# Engineering a nanobody against a winged helix domain

The target is a winged helix DNA-binding domain-containing protein from the Terrabacteria group.

Target sequence: MNARDLTDVDRTIHAPARLMIMTILKGADVDFVYLLRETGLSKGNLATHLAKLEASGYVGVHKEGRGTLSKTTYRMTGAGQAAFARYREQLQRIVDSTAPRGRLEPG

Starting nanobody, numbered sequentially along its chain: QVQLQESGGGLVEAGGSLRLSCLGSGLISSFEIMGWFRQAPGKEREFVASIYWSDGRTNYADSVKGRFTISRDNAKNTVYLQMSSLKPEDTAVYYCAGLREDDTRVWGQGTQVTVSS

This is the structural model for those sequences.
Amino acid sequence: MNARDLTDVDRTIHAPARLMIMTILKGADVDFVYLLRETGLSKGNLATHLAKLEASGYVGVHKEGRGTLSKTTYRMTGAGQAAFARYREQLQRIVDSTAPRGRLEPG
Amino acid sequence: QVQLQESGGGLVEAGGSLRLSCLGSGLISSFEIMGWFRQAPGKEREFVASIYWSDGRTNYADSVKGRFTISRDNAKNTVYLQMSSLKPEDTAVYYCAGLREDDTRVWGQGTQVTVSS
């Protein structure tokens, strides 16, 4: 473990709001209303965070149907899935680096 | 006022290569993320590639990974998209886009890429 690992966390994911969004989307594709309810964010705040995730390529928007029957869903992209996996690995390394050292336990 | 101008689009045979350029003017150093999106007729605009301005970290859509490379030249305020092994499915209008640190999005006007079989 080196200090660079501690500073290399993906800041697009490493923010409370965006971490919540990515975590929800890892489990399912959902619409805006679902995200509002589950994250507790305001409409404007949620929209801002989704725009950042879209700009990074981590979240995609898919529009189904036509006109007033259209349905917009958000999903984690392949790039987002890979980035989230790297993020989880980096966090695990940070967690491990904070464990007590200099002692061995038999079990 | 910040503007983005794409160039380098054109007609190319399948298997060929093109390099797109995106020149920024104004306060381009205020961008956090820059990237490329594309839109084929009748389809949704889709993500192609992105690059973080400060550290150069990149992301790619699965459909272009291994074939396209995004890069930046900070001194020239330019972002590039090197496209190789082009397929007819890559035919689209390609847009340069940026997300500023204040969360403002800026889009270029687009450049047509047409890949013939």

Every structure and effect below comes from computational prediction, and none from a laboratory measurement.

## CDR3 beside target T48

The first mutant carries D103N, which removes the charge from a CDR3 side chain resting on target T48. The predicted effect is neutral, and the starting design remains the incumbent, the best design so far. N103 still touches T48, and binder R105 gains a hydrogen bond to the backbone of target A51. The charge at 103 seems dispensable here.

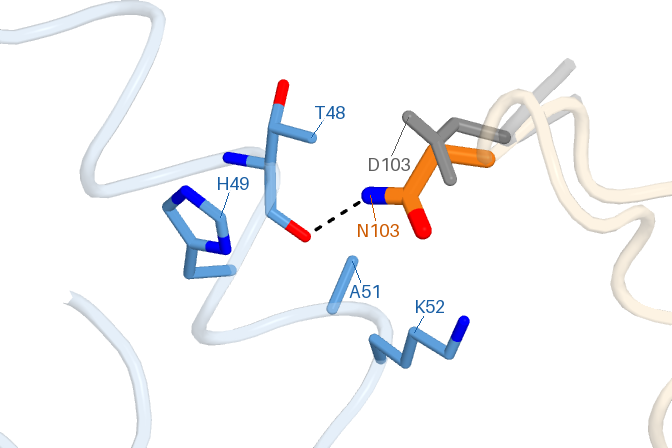
D103N near target T48, H49, A51 and K52, with the old side chain gray, the new one orange and target residues blue. Dashes in these pictures mark polar contacts in a single prediction; the text follows the consensus of the predictions, so the two can differ.

## CDR1 and CDR2

E32M, I33V and Y52F together alter a salt bridge to target K52, packing on target S56 and a hydrogen bond to target T12, respectively. The predicted effect is strongly negative, with no reliable binding pose. Losing the salt bridge could matter, but the substitutions cannot be judged separately.

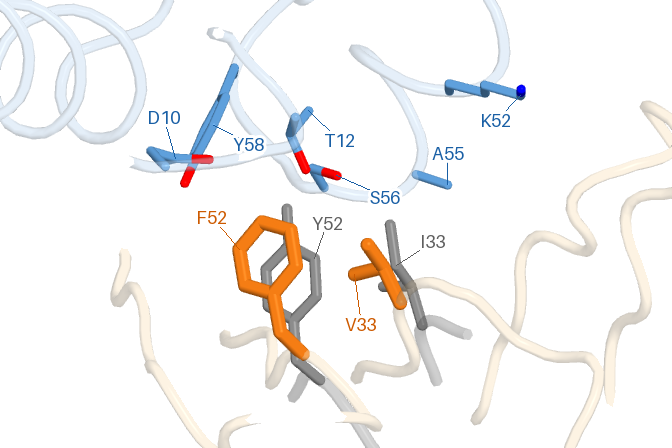
Y52F and I33V near target D10, T12, K52, A55, S56 and Y58.

The next mutant combines S50R, Y52V and N59H. Binder S50 and N59 both hydrogen-bond to the backbone of target S56, while Y52 reaches target T12. No convincing complex forms, a large negative predicted effect. A backbone hydrogen bond demands precise geometry, which larger side chains may upset.

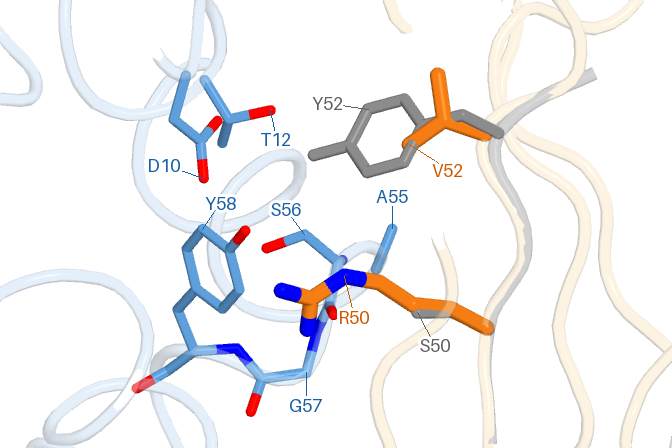
S50R and Y52V, overlaid on the incumbent's pose, near target T12, S56 and Y58.

## CDR2 and CDR3

Y52F removes the hydroxyl that bonds to target T12. It comes with R100D, at a position without lasting target contact, and D103N, beside target T48. The predicted effect is positive, and this mutant becomes the incumbent, carrying all three forward. F52 now packs on target S56, N103 stays on T48, and D100 remains unengaged. Since D103N alone was neutral, the gain may come from the ring's new packing, the charge reversal at 100 or the combination.

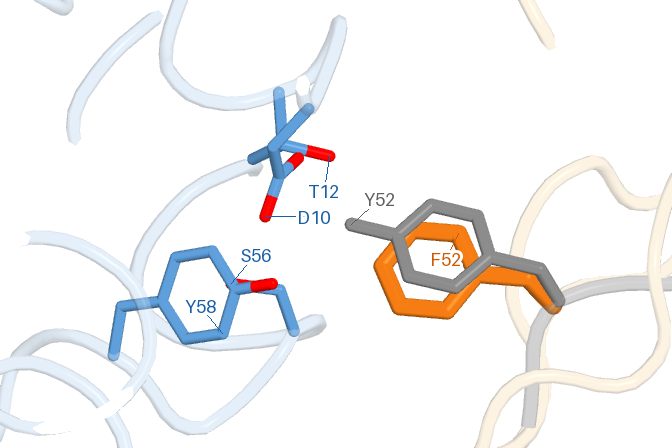
Y52F near target D10, T12, S56 and Y58.

## The CDR3 loop

E101K reverses the charge of a binder residue that has no stable contact with the target. The predicted effect is negligible, so the incumbent keeps E101. The lysine finds no partner either, which probably explains the indifference.

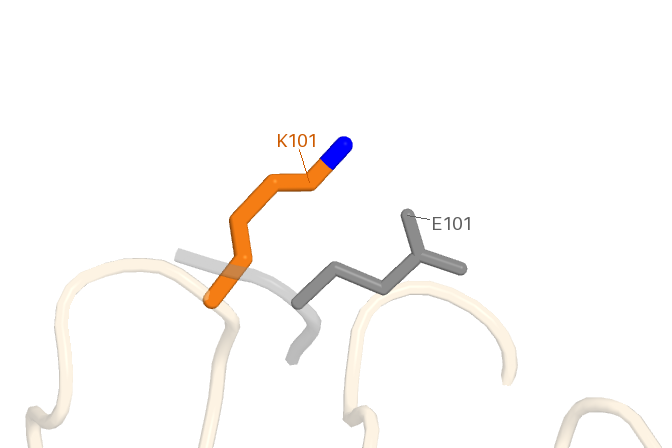
E101K, with no target residue close enough to draw.

L99P replaces a leucine that lies against target K52 and A55. Here the predicted effect is sharply negative, and the nanobody has no dependable pose. Proline restricts the backbone and lacks an amide hydrogen, so it may distort the base of CDR3.

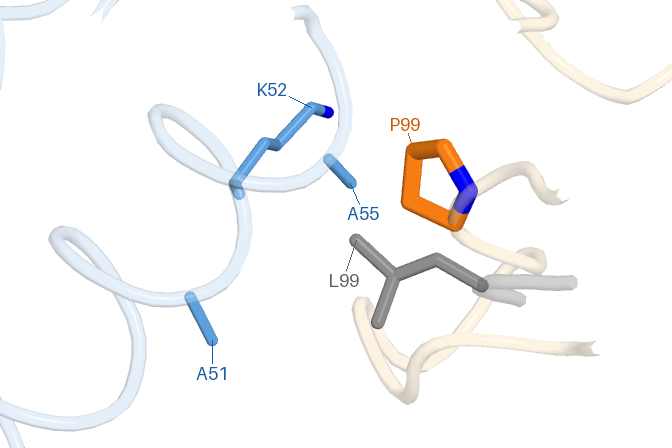
L99P near target A51, K52 and A55.

## The surface facing target K52, A55 and S56

S50F, N59Y and L99Y put aromatic rings in place of both binder partners of the target S56 backbone and the leucine on target K52 and A55. The result is a large negative predicted effect, without a credible pose. Crowding is plausible, though no single ring can be blamed.

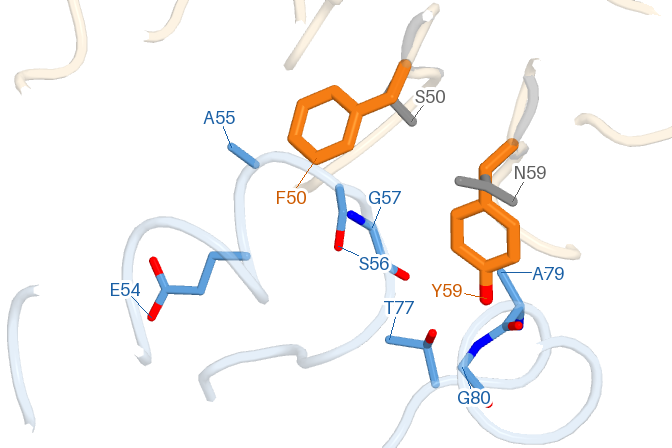
N59Y and S50F, overlaid on the incumbent's pose, near target A55, S56, G57 and A79.

In the incumbent, binder I33 touches target K52, A55 and S56, L99 shares the first two, and N103 meets target T48. A mutant with I33V, L99N and N103I changes all three. Its predicted effect is strongly negative, leaving the pose uncertain. Trimming 33 while making 99 polar may weaken their shared nonpolar patch.

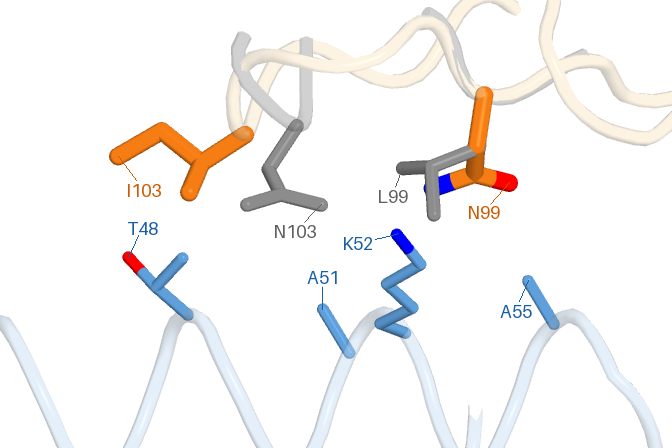
N103I and L99N, overlaid on the incumbent's pose, near target T48, A51, K52 and A55.

I33S alone puts a small polar residue where isoleucine covers target K52, A55 and S56. The complex no longer takes definite shape, and the predicted effect is heavily negative. This isolates position 33, whose nonpolar bulk is probably needed against the target helix.

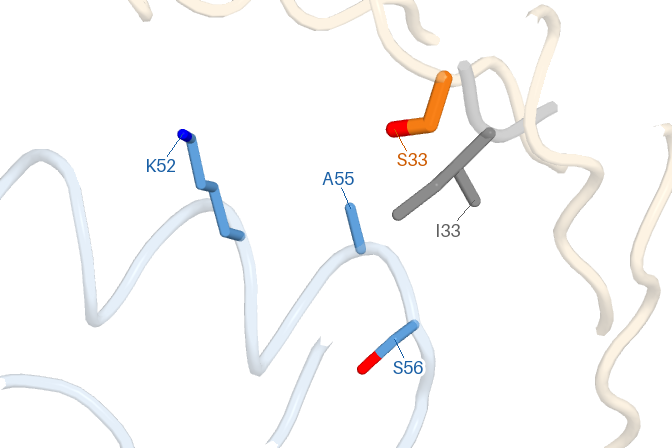
I33S near target K52, A55 and S56.

S50I exchanges a serine that both packs on target S56 and bonds to its backbone. This substitution also has a large negative predicted effect, with no trustworthy pose. Isoleucine lacks the hydroxyl and takes more room, and either difference could be responsible.

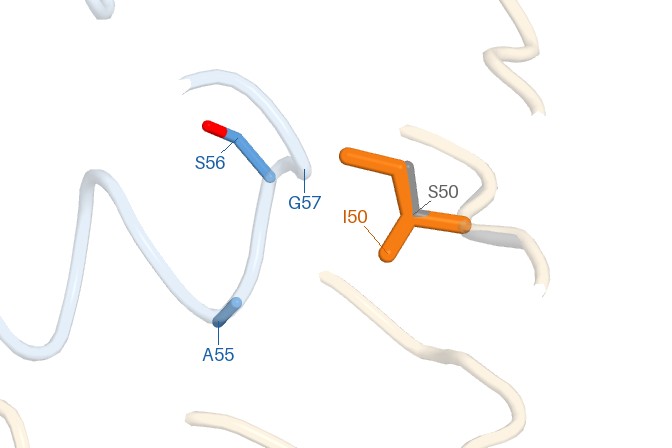
S50I, overlaid on the incumbent's pose, near target A55, S56 and G57.

I33K, N59F and N103Y alter the packing on target K52, A55 and S56, a hydrogen bond to the S56 backbone, and the contact with target T48. The predicted effect is strongly negative, and no clear pose emerges. Among several possible causes, a lysine at 33 would bring positive charge close to target K52.

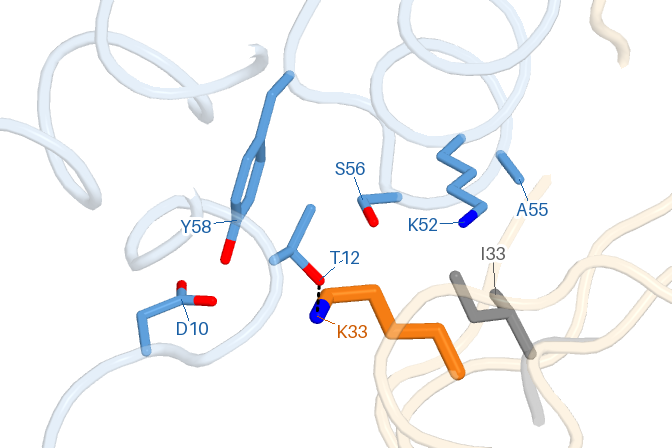
I33K near target K52, A55, S56 and Y58.

## The salt bridges and the contacts between them

Binder E32 pairs with target K52, and binder R57 with target D10. E32Q and R57Y remove both charges, while S50G deletes the side chain bonded to target S56. With no well-defined complex, the predicted effect is severely negative. The combined loss of polar anchors is a likely cause, although their separate worth is unknown.

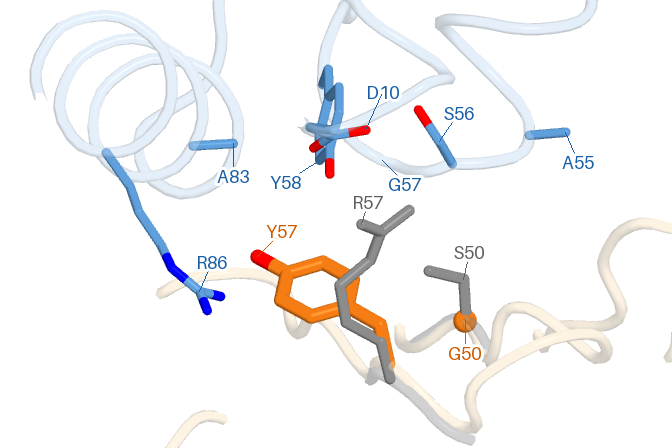
R57Y and S50G, overlaid on the incumbent's pose, near target D10, S56, Y58 and R86.

I33F, S50A and N59R change three binder residues that converge on target S56, the first through packing and the others through hydrogen bonds. Again the predicted effect is strongly negative and the pose unresolved. Alanine should fit but cannot replace the hydroxyl, and the other two side chains may be too large.

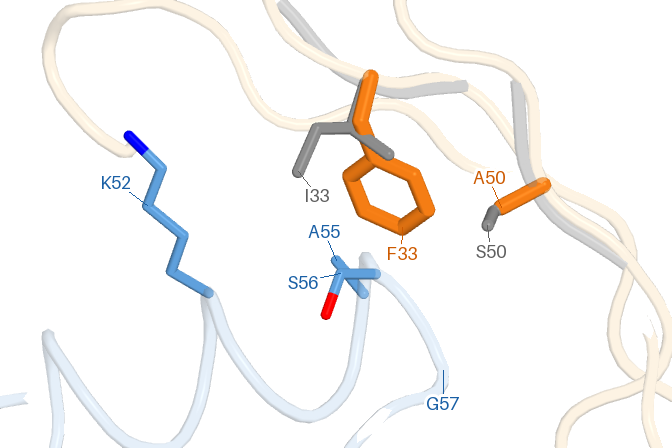
I33F and S50A, overlaid on the incumbent's pose, near target K52, A55, S56 and G57.

## CDR3 along the target helix

L99I reshapes the side chain on target K52 and A55, D100Y alters an unengaged position, and N103D restores the acid beside target T48. The predicted effect is negative, though a pose survives. D103 forms salt bridges with target R18 and K52, Y100 grazes K52, and I99 keeps only K52. Binder I33 loses target A55, and binder E44 loses its hydrogen bond to the target K63 backbone. New salt bridges evidently do not guarantee a gain, and the contacts leave the cause unclear.

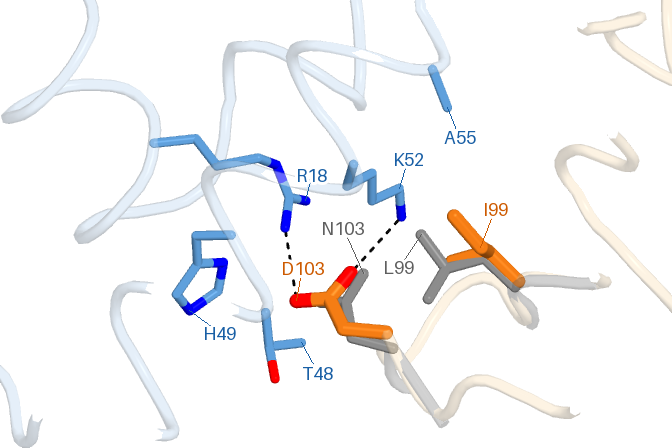
N103D and L99I near target R18, T48, H49, K52 and A55, with the incumbent overlaid on the mutant's pose.

I33E and L99F change the pair that packs on target K52 and A55, and R105K replaces an arginine bonded to the target A51 backbone. A large negative predicted effect follows, with no secure pose. Burying a carboxylate at 33 or fitting a ring at 99 could each be costly.

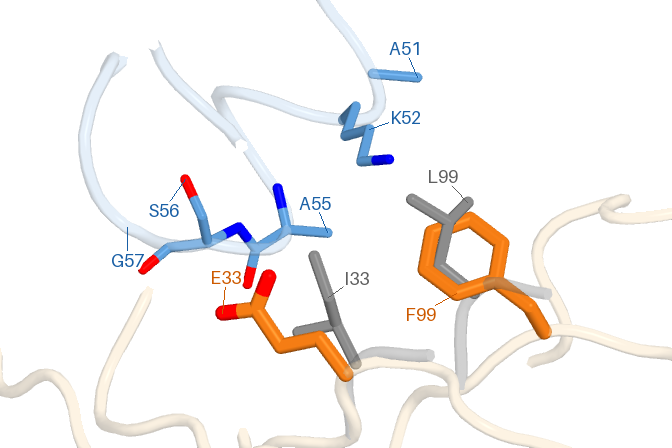
I33E and L99F, overlaid on the incumbent's pose, near target A51, K52, A55 and S56.

## CDR2 beside target D10 and S56

S50D and N59V replace the hydrogen-bond partners of the target S56 backbone, and R57M removes the charge facing target D10. The predicted effect is strongly negative, and the nanobody cannot be placed with confidence. Aspartate and valine would not normally donate a side-chain hydrogen bond, so CDR2 may lose its polar hold altogether.

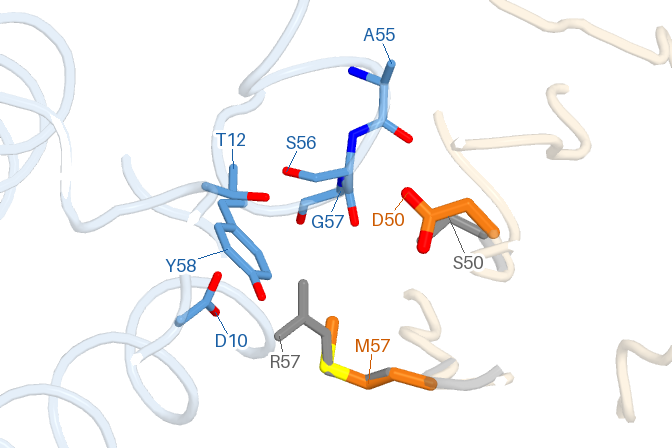
R57M and S50D, overlaid on the incumbent's pose, near target D10, T12, S56 and Y58.

## The base of CDR3

R57F, L99Y and R105H affect, in turn, the salt bridge to target D10, the packing on target K52 and A55, and the hydrogen bond to target A51. This mutant lacks a reliable pose, and its predicted effect is steeply negative. Every mutant with an aromatic residue at 99 has fared this way, which suggests limited room, though each carried other substitutions.

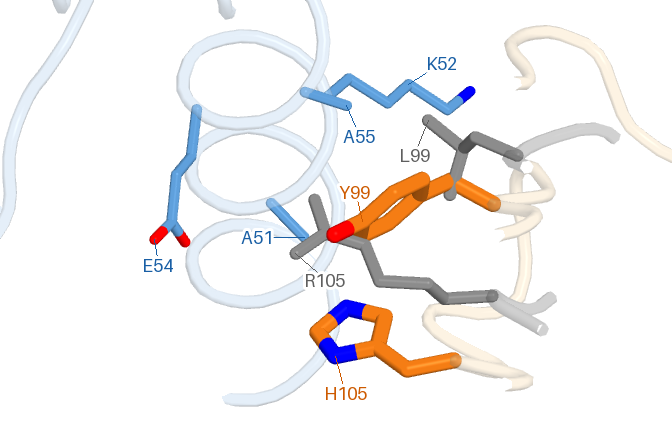
L99Y and R105H near target A51, K52, E54 and A55.

L99V shortens the side chain on target K52 and A55 by one carbon. The predicted effect is strongly positive, and the mutant becomes the incumbent. V99 keeps K52 but leaves A55. Framework residue F37 of the binder now packs on target E54 and A55, and binder F52 reaches target Y58. The smaller residue may let the nanobody settle differently against the helix. The I33 contact with A55 and the E44 bond to the K63 backbone disappear, as in the L99I mutant, so those losses need not be harmful.

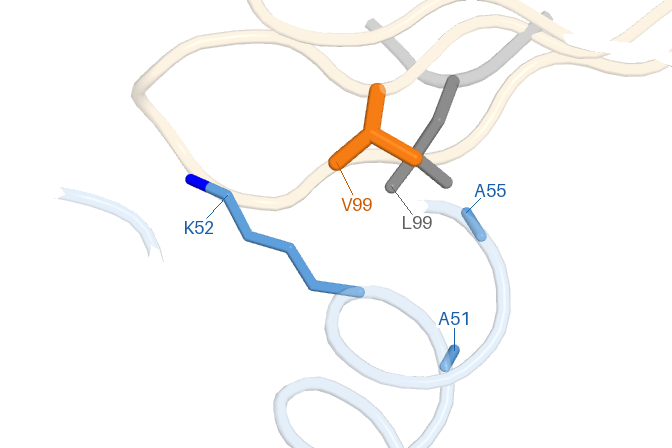
L99V near target A51, K52 and A55.

## What the target asks of a binder

The best design overall carries Y52F, L99V, R100D and D103N. It is predicted to be far better than the start, although its modelled interface is only moderately confident.

Final sequence: QVQLQESGGGLVEAGGSLRLSCLGSGLISSFEIMGWFRQAPGKEREFVASIFWSDGRTNYADSVKGRFTISRDNAKNTVYLQMSSLKPEDTAVYYCAGVDEDNTRVWGQGTQVTVSS

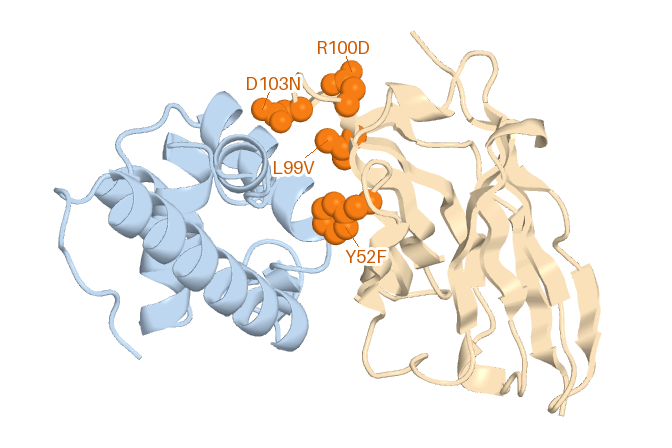
The final complex, with the target pale blue, the binder pale orange and the side chains that differ from the start as orange spheres.

The predictions favor close packing on the target stretch from K52 to Y58. Single substitutions give the firmest evidence: the binder does better with valine than leucine at 99, isoleucine than serine at 33, and serine than isoleucine at 50. Binder F37, F47 and F52 add aromatic packing around them, while S50 and N59 hydrogen-bond to the target S56 backbone.

Complementary charges surround this core in the final model: binder E32 with target K52, R57 with D10, E44 with K63, and R105 with E54. None is tested alone, and R57 also lies near the like charge of target R86. A neutral N103 suffices to hydrogen-bond with target R18 and K52, and binder position 101 tolerates either charge.

The predictions argue against proline at binder position 99, a small polar residue at 33 and a bulky nonpolar one at 50. Less certainly, because the evidence comes from combined substitutions, they disfavor aromatic rings at 99, charge at 33, replacing N59 and removing the salt bridges at 32 and 57.